# Redesigning a minibinder against a manganese transport regulator

The target is a manganese transport regulator from Thermoprotei.

Target sequence: MVRKRCEEYLEAIYGMIVSGENPGIRKLARVLGVKPSSVVEYLRKMCEQGYIIYEQGGKINLTARGFRIAQEICRRHKLIKDFLIEIGVPEEIAEKDACYIEHGIHEVTLAKLEEFLEKKFLRTK

Starting binder: SPNSLDKESKDIILEFAEKHEDAKKKGKGDSDIAQINLEAYEKLAKALEGKKSSYLNRLMTQALKEAIKYYKEAGEKEAAEVVLKKLKELEKSQ

Folding the sequences together gives this model.
């Protein structure tokens, strides 16, 4: 089981990697709204858990396992946000609510949201 | 961005994350784990052909290092030496 805070770090690191940026302690601290020292402490725990690797020059690399978890979190975010928008929630609020929900939602609920969106999309075609 | 990951590369990473998890669940031996890592390197190298990605190069480097580690743990010194040559070639191209 992956903790909510770990998922937030993985999501931030993943976003940087997939957009072609190199993850860095100062960038992560800024994005996550925490002190750089807190980022260093947490990344060490994540390295021990096999989600990241510290590389030469102090660079942060996301392991394939960490990549898979982060990608799943981002998929959850998109599904939740899309559902909220579909039922009439303004986009800015849907974004914020998706951020809160994505770490605590059960997979059965996500599957039902995805099924709903797929059926709605097909009906509007 | 010129360094953005494409879908093919993402799919390969996810495939090998699943293979590693499955191997761990089934209690696969060190030689099998080494082969998973070597296969990951080979697929990523093909997908990267003519492209640039610092993340993929670092992931490929780690995959080769893990393959060497697990071949050595399995007592397969010749296989480890073959992979070490691949790692040196990759490092020269960076």
């Amino acid at each position: 089981m992956v903790r909510k805070r770990c998922e937030e770090y993985l999501e931030a690191i993943y976003g940087m990697i997939v957009s072609g940026e190199n993850p860095g302690i100062r960038k992560l601290a800024r994005v996550l709204g925490v002190k750089p020292s807190s980022v260093v402490e947490y990344l060490r725990k994540m390295c021990e858990q096999g989600y990241i690797i510290y590389e030469q020059g102090g660079k942060i690399n996301l392991t394939a396992r960490g990549f898979r978890i982060a990608q799943e979190i981002c998929r959850r975010h998109k599904l939740i946000k899309d559902f909220l928008i579909e039922i009439g929630v303004p986009e800015e609020i849907a974004e914020k609510d998706a951020c809160y929900i994505e770490h605590g939602i059960h997979e059965v609920t996500l599957a039902k949201l995805e099924e709903f969106l797929e059926k709605k999309f097909l009906r509007t075609k | 961005s010129p360094n953005s990951l494409d879908k093919e590369s993402k799919d390969i990473i996810l495939e090998f994350a699943e293979k590693h998890e499955d191997a761990k669940k089934k209690g696969k031996g060190d030689s099998d784990i080494a082969q998973i890592n070597l296969e990951a390197y080979e697929k990523l190298a093909k997908a990267l052909e003519g492209k640039k990605s610092s993340y993929l190069n670092r992931l490929m480097t780690q995959a080769l290092k893990e393959a060497i580690k697990y071949y050595k743990e399995a007592g397969e010194k010749e296989a480890a030496e073959v992979v070490l040559k691949k790692l040196k070639e990759l490092e020269k191209s960076q």

Every structure and every effect on binding described here is a computational prediction, not a measurement.

## 1. A17->E

Benchmarked against the template, which is the best design so far and here the starting binder, the A17->E mutant ranks far lower for predicted binding. A17, in the binder's first helix, nestles against the target's A64 and R68. Glutamate might seem a natural partner for that arginine, but the mutant has no reliable bound pose. The spot is probably too tight for a larger side chain.

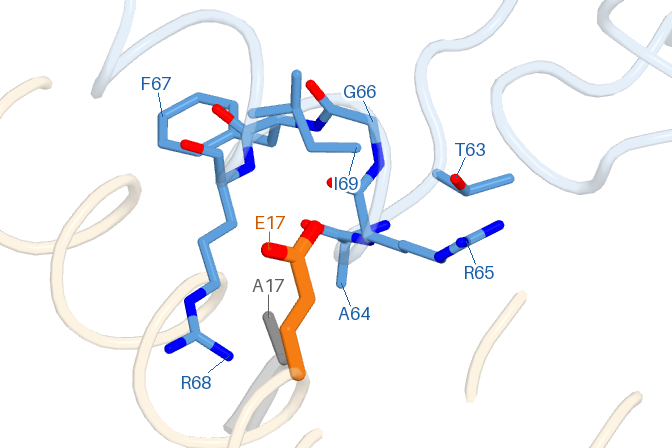
A17->E laid onto the template's pose near target A64, R65 and R68, with the old side chain gray, the new one orange and target residues blue. Throughout, dashed lines are the polar contacts of just the one model drawn; the text goes by what most predictions agree on, which may be fewer bonds.

## 2. A17->I

Predicted binding by the A17->I mutant trails far behind the template's. Isoleucine brings bulk to the target's A64 and R68 without bringing a charge, yet again no convincing complex forms. This points to size as the shared problem.

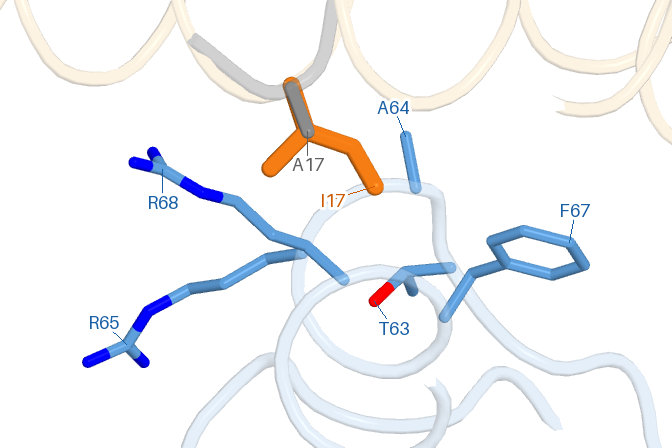
A17->I laid onto the template's pose beside target A64, F67 and R68.

## 3. S4->M

Consider S4->M, which is predicted to worsen binding sharply. S4 lies in the binder's N-terminal loop and only grazes the target's V18, S19 and G20. With methionine, the binder cannot be placed with confidence. A long side chain may crowd the loop, though such faint contacts say little.

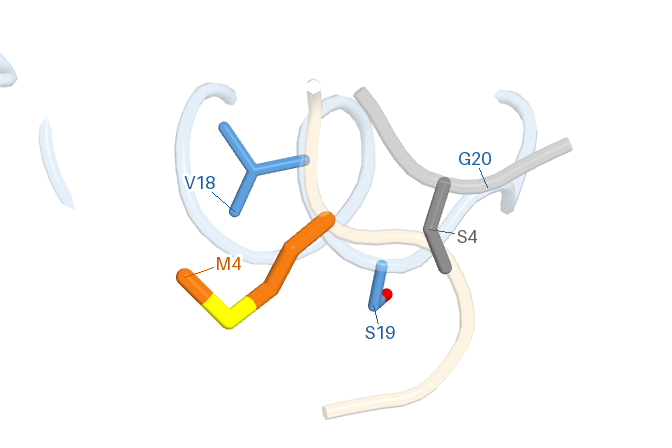
S4->M laid onto the template's pose next to target V18, S19 and G20.

## 4. L14->F

With L14->F, the binder's predicted affinity for the target falls steeply. L14, on the first helix, fits against the target's F67, R68 and Q71. Phenylalanine is also hydrophobic, but it leaves the pose uncertain, perhaps because a broad, rigid ring cannot settle where leucine does.

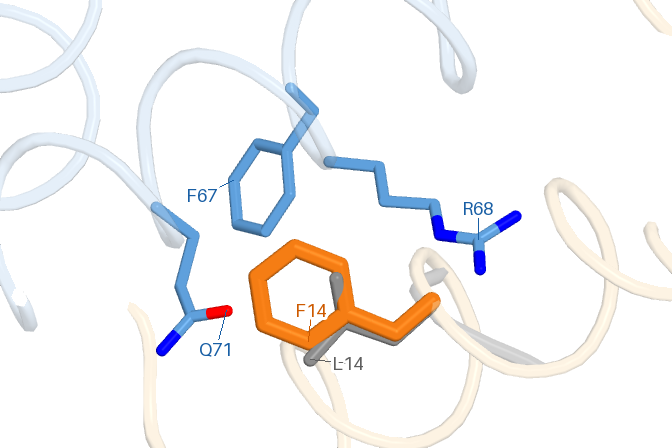
L14->F laid onto the template's pose against target F67, R68 and Q71.

## 5. E18->Q

The binder is changed by E18->Q. What follows for predicted binding is severe impairment. E18, also on the first helix, lies against the target's R68 and forms a salt bridge with it. Glutamine keeps the shape but drops the charge, and no dependable pose remains, suggesting that the attraction helps anchor this template.

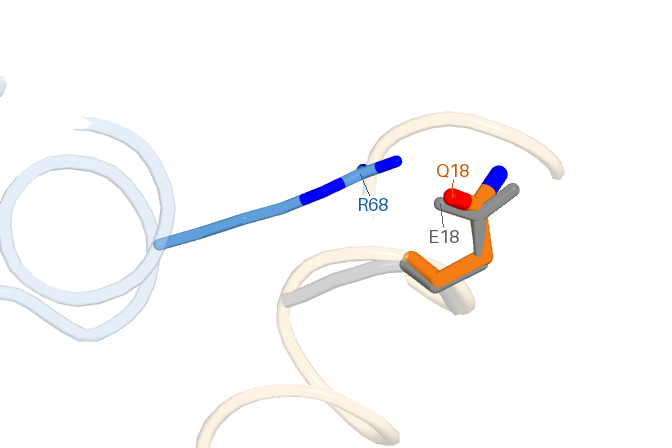
E18->Q laid onto the template's pose beside target R68.

## 6. L5->A

Against the template, the L5->A mutant ranks far lower for predicted binding. The binder's L5 makes a backbone-to-backbone hydrogen bond with the target's V18, while its side chain rests on V18 and F67. The mutant has no clear docking position. Alanine could still offer the backbone bond, so the likely loss is leucine's fit on the hydrophobic patch.

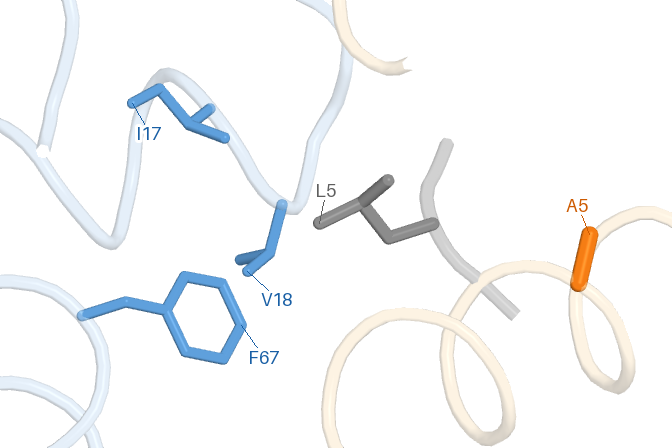
L5->A laid onto the template's pose near target I17, V18 and F67.

## 7. L59->A

Modelled binding by the L59->A mutant falls far short of the template's. L59, in the binder's third helix, only brushes the target's L62 and A64, yet trimming it leaves no trustworthy pose. Those contacts don't explain so large an effect. Leucine may also support the binder's own helix packing.

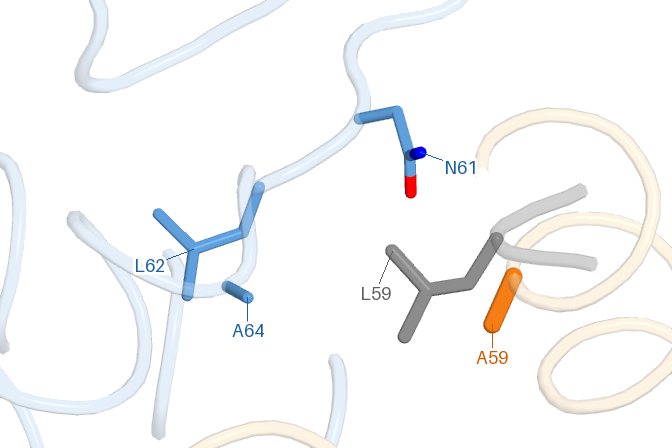
L59->A laid onto the template's pose near target N61, L62 and A64.

## 8. E21->K

Consider E21->K, which is expected to make binding much worse. The binder's E21, on the first helix, makes only glancing contact with the target's R65 and R68. Charges act at a distance, however, so lysine could turn attraction to these arginines into repulsion. No well-defined complex emerges.

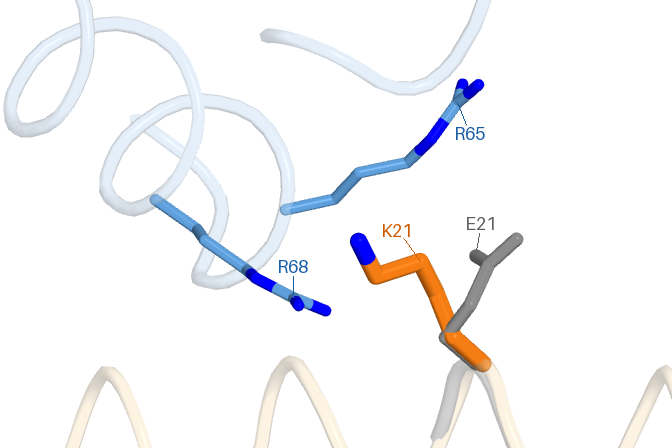
E21->K laid onto the template's pose near target R65 and R68.

## 9. N3->Y

With N3->Y, computed affinity drops a long way. N3, in the binder's N-terminal loop, sits against the target's G20, and with tyrosine the pose becomes unreliable. Glycine lets a neighbor come close to the target's backbone, where a large ring may not fit.

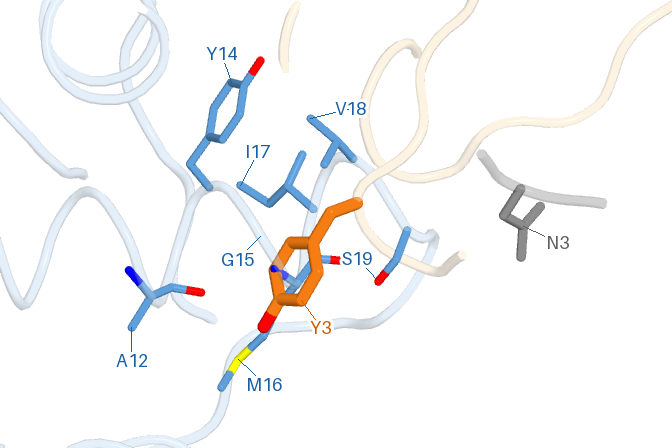
N3->Y laid onto the template's pose near target I17, V18 and S19.

## 10. L5->Y

The binder receives L5->Y, and the predicted result is a large loss of binding. Tyrosine offers the target's V18 and F67 more surface than leucine does, but no credible pose results. With both a smaller and a larger residue faring badly, the patch seems to need a particular shape.

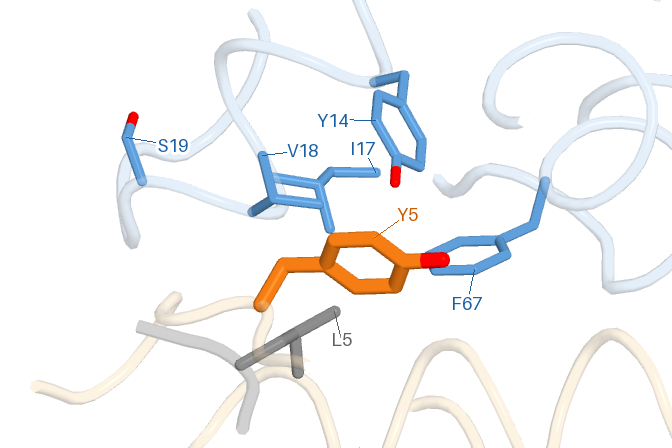
L5->Y laid onto the template's pose near target Y14, V18 and F67.

## 11. L5->M

Measured against the template in the predictions, the L5->M mutant ranks far lower for binding. Methionine is close to leucine in size and greasiness, yet even it gives no settled pose. Leucine's branched tip may sit on the target's V18 and F67 better than a straight, flexible chain can.

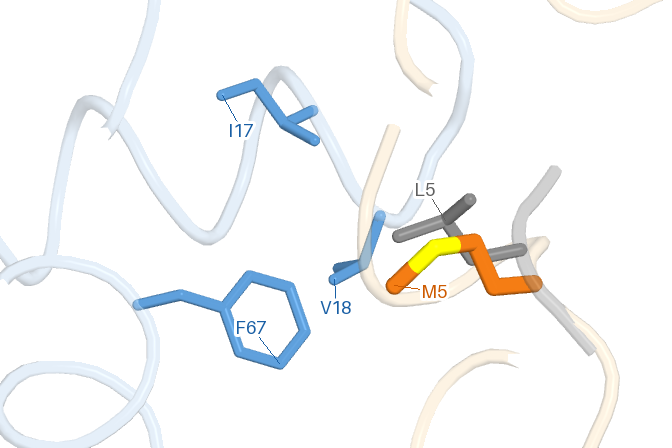
L5->M laid onto the template's pose beside target I17, V18 and F67.

## 12. L5->R

Predicted binding by the L5->R mutant lags far behind the template's. Arginine abandons leucine's shape and brings a charge to the target's nonpolar V18 and F67, and the pose is again in doubt. Since even mild replacements have had this effect, the starting interface may be marginal, which calls for caution about each individual explanation.

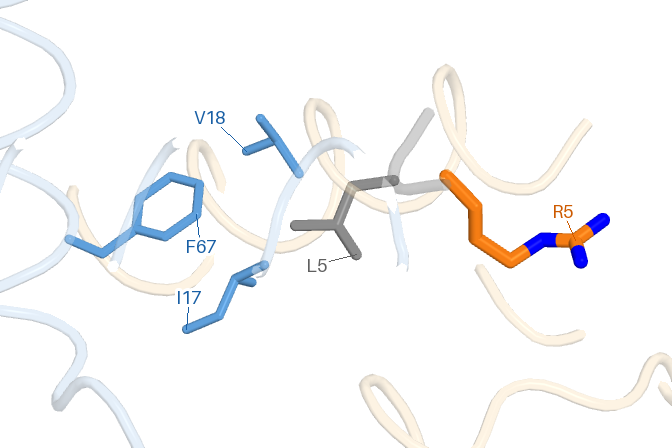
L5->R laid onto the template's pose beside target I17, V18 and F67.

## 13. S54->L

Consider S54->L, which leaves predicted binding about where it was. S54, on the binder's third helix, hydrogen-bonds to the target's N22, whereas leucine only skims that residue. Elsewhere, the binder's R58 gains a hydrogen bond to target N61 but stops packing against target E55. The binder's Y55 loses contact with N61, and its E18 loses the salt bridge to target R68.

The N22 bond thus looks dispensable. So does the salt bridge itself, hinting that E18's charge may help without a direct pairing. The template is kept.

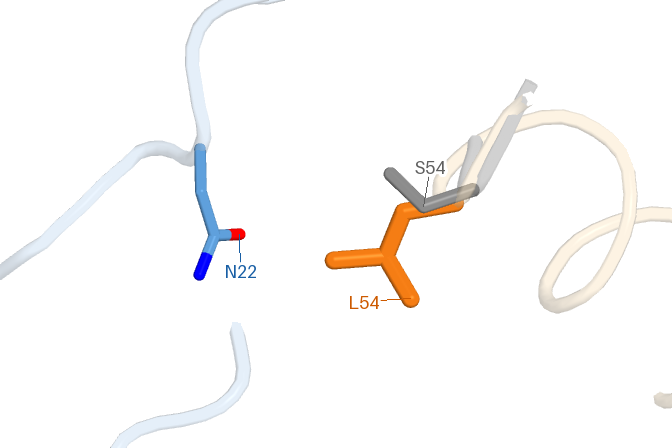
S54->L beside target N22.

## 14. S4->A

With S4->A, predicted affinity rises substantially. Where serine only grazed the target's V18, S19 and G20, alanine rests against S19. Taken with the methionine result, this suggests a position suited to a very small side chain, where shedding the hydroxyl lets the loop sit snugly. One modest contact may not explain the whole gain. This mutant becomes the template.

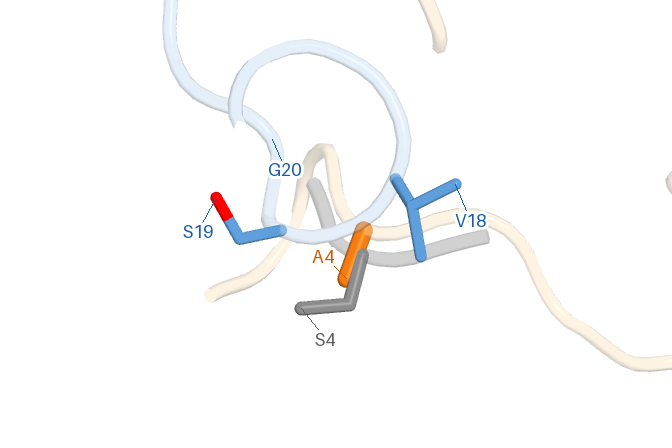
S4->A next to target V18, S19 and G20.

## 15. K10->D

The binder is changed by K10->D. What follows in the prediction is much weaker binding. K10, on the first helix, lies across the target's V18 and F67, presumably using the hydrocarbon part of its long side chain. Short, charged aspartate is a poor stand-in for that.

The mutant docks differently, with D10 touching the target's V40 and R44 and forming a salt bridge to R44. That new bridge evidently doesn't make up for the original arrangement.

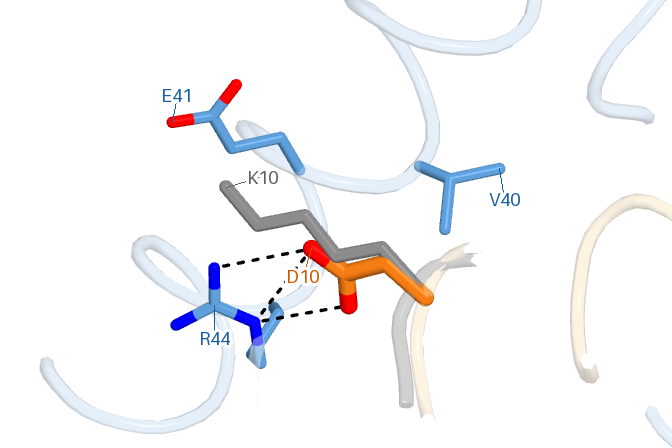
K10->D near target V40, E41 and R44, with the old binder laid onto the new pose.

## 16. R58->S

Benchmarked against the template, the R58->S mutant ranks higher for predicted binding. R58, on the binder's third helix, forms a salt bridge with the target's E55 and touches N61, but it also sits close to the target's positively charged K59. Serine keeps the N61 contact and hydrogen-bonds to both E55 and N61, probably helping by satisfying these partners without the repulsion.

Two more hydrogen bonds appear, from binder N3 to the backbone of target G20 and from binder Q62 to the backbone of target L62. The template now carries both S4->A and R58->S.

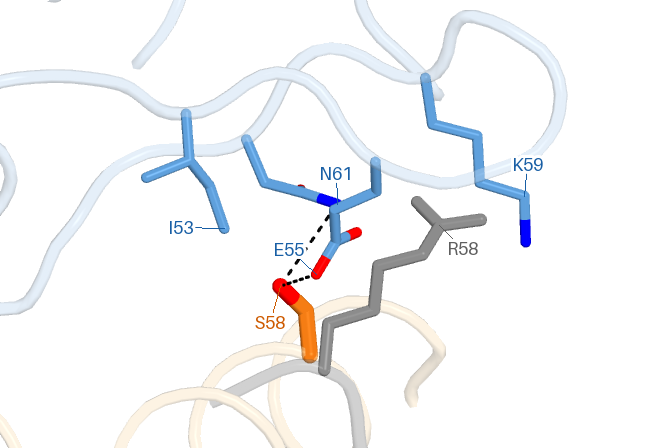
R58->S among target I53, E55, K59 and N61.

## 17. A17->T

Modelled binding by the A17->T mutant trails the template's. Threonine touches the target's A64 and R68 just as alanine does, so the contacts alone don't explain the decline. Still, all three replacements here are larger than alanine and all fare worse, consistent with a tight space. The milder penalty could reflect threonine's modest size or the sturdier template.

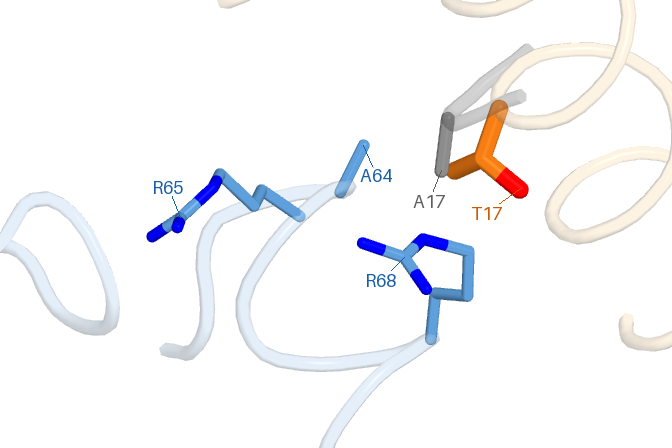
A17->T against target A64, R65 and R68.

## 18. L59->Y

Consider L59->Y, which is predicted to weaken binding greatly. In the current template, the binder's L59 leans on the target's T63, while tyrosine meets A64 instead. The binder's L5 gains contact with target I17, but its F16 loses contact with A64. The hydrogen bonds from binder S54 to target N22 and from binder Q62 to the target's L62 backbone also vanish.

The ring seems to push its neighbors out of place. As alanine also did badly, leucine's intermediate size probably suits this position.

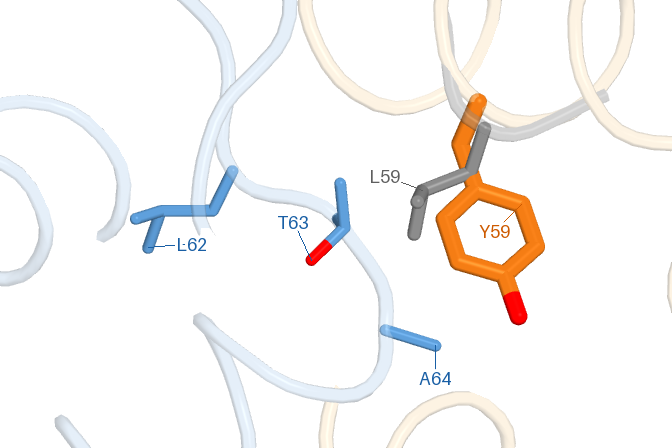
L59->Y near target L62, T63 and A64.

## What this target wants from a binder

The best design carries S4->A and R58->S. Its interface is modelled with confidence, and its predicted binding is far better than the starting binder's.

Final binder: SPNALDKESKDIILEFAEKHEDAKKKGKGDSDIAQINLEAYEKLAKALEGKKSSYLNSLMTQALKEAIKYYKEAGEKEAAEVVLKKLKELEKSQ

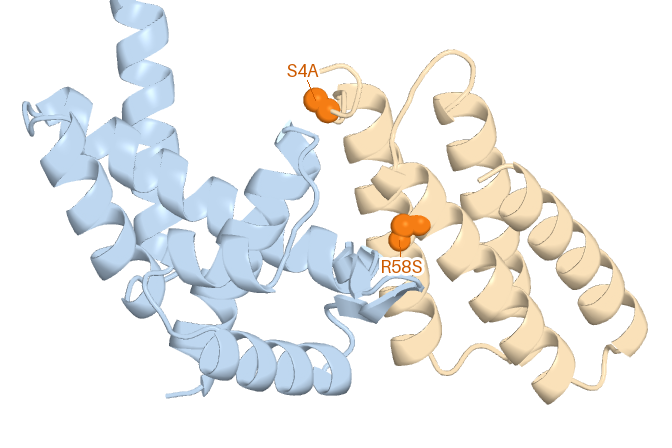
The final complex, with the target pale blue, the binder pale orange and the side chains changed from the start shown as orange spheres.

The predictions favor close-fitting hydrophobic cover for the target's V18, A64 and F67 and the flank of R68. On the binder, that means leucine at 5 and 14, lysine's long chain at 10 and alanine at 17, with leucine at 59 against target T63. The binder's I13, F16 and Y55 also contribute, with Y55 touching target I17, N61, L62 and F67 and hydrogen-bonding to the L62 backbone, though none of the three was varied.

Around this core, the predictions favor compact residues in the binder's loop: asparagine at 3 by target G20 and alanine at 4 by target S19. Small, neutral serine at binder position 58 suits the target's E55 and N61, while position 54 accepts either serine or leucine. Glutamates at binder positions 18 and 21, near the target's arginines, were preferred in the starting design.

The changes to avoid, by these predictions, are extra bulk at binder positions 3, 4 and 17, reshaping the leucines at 5, 14 and 59, aspartate at 10, and positive charge near the target's K59, R65 or R68.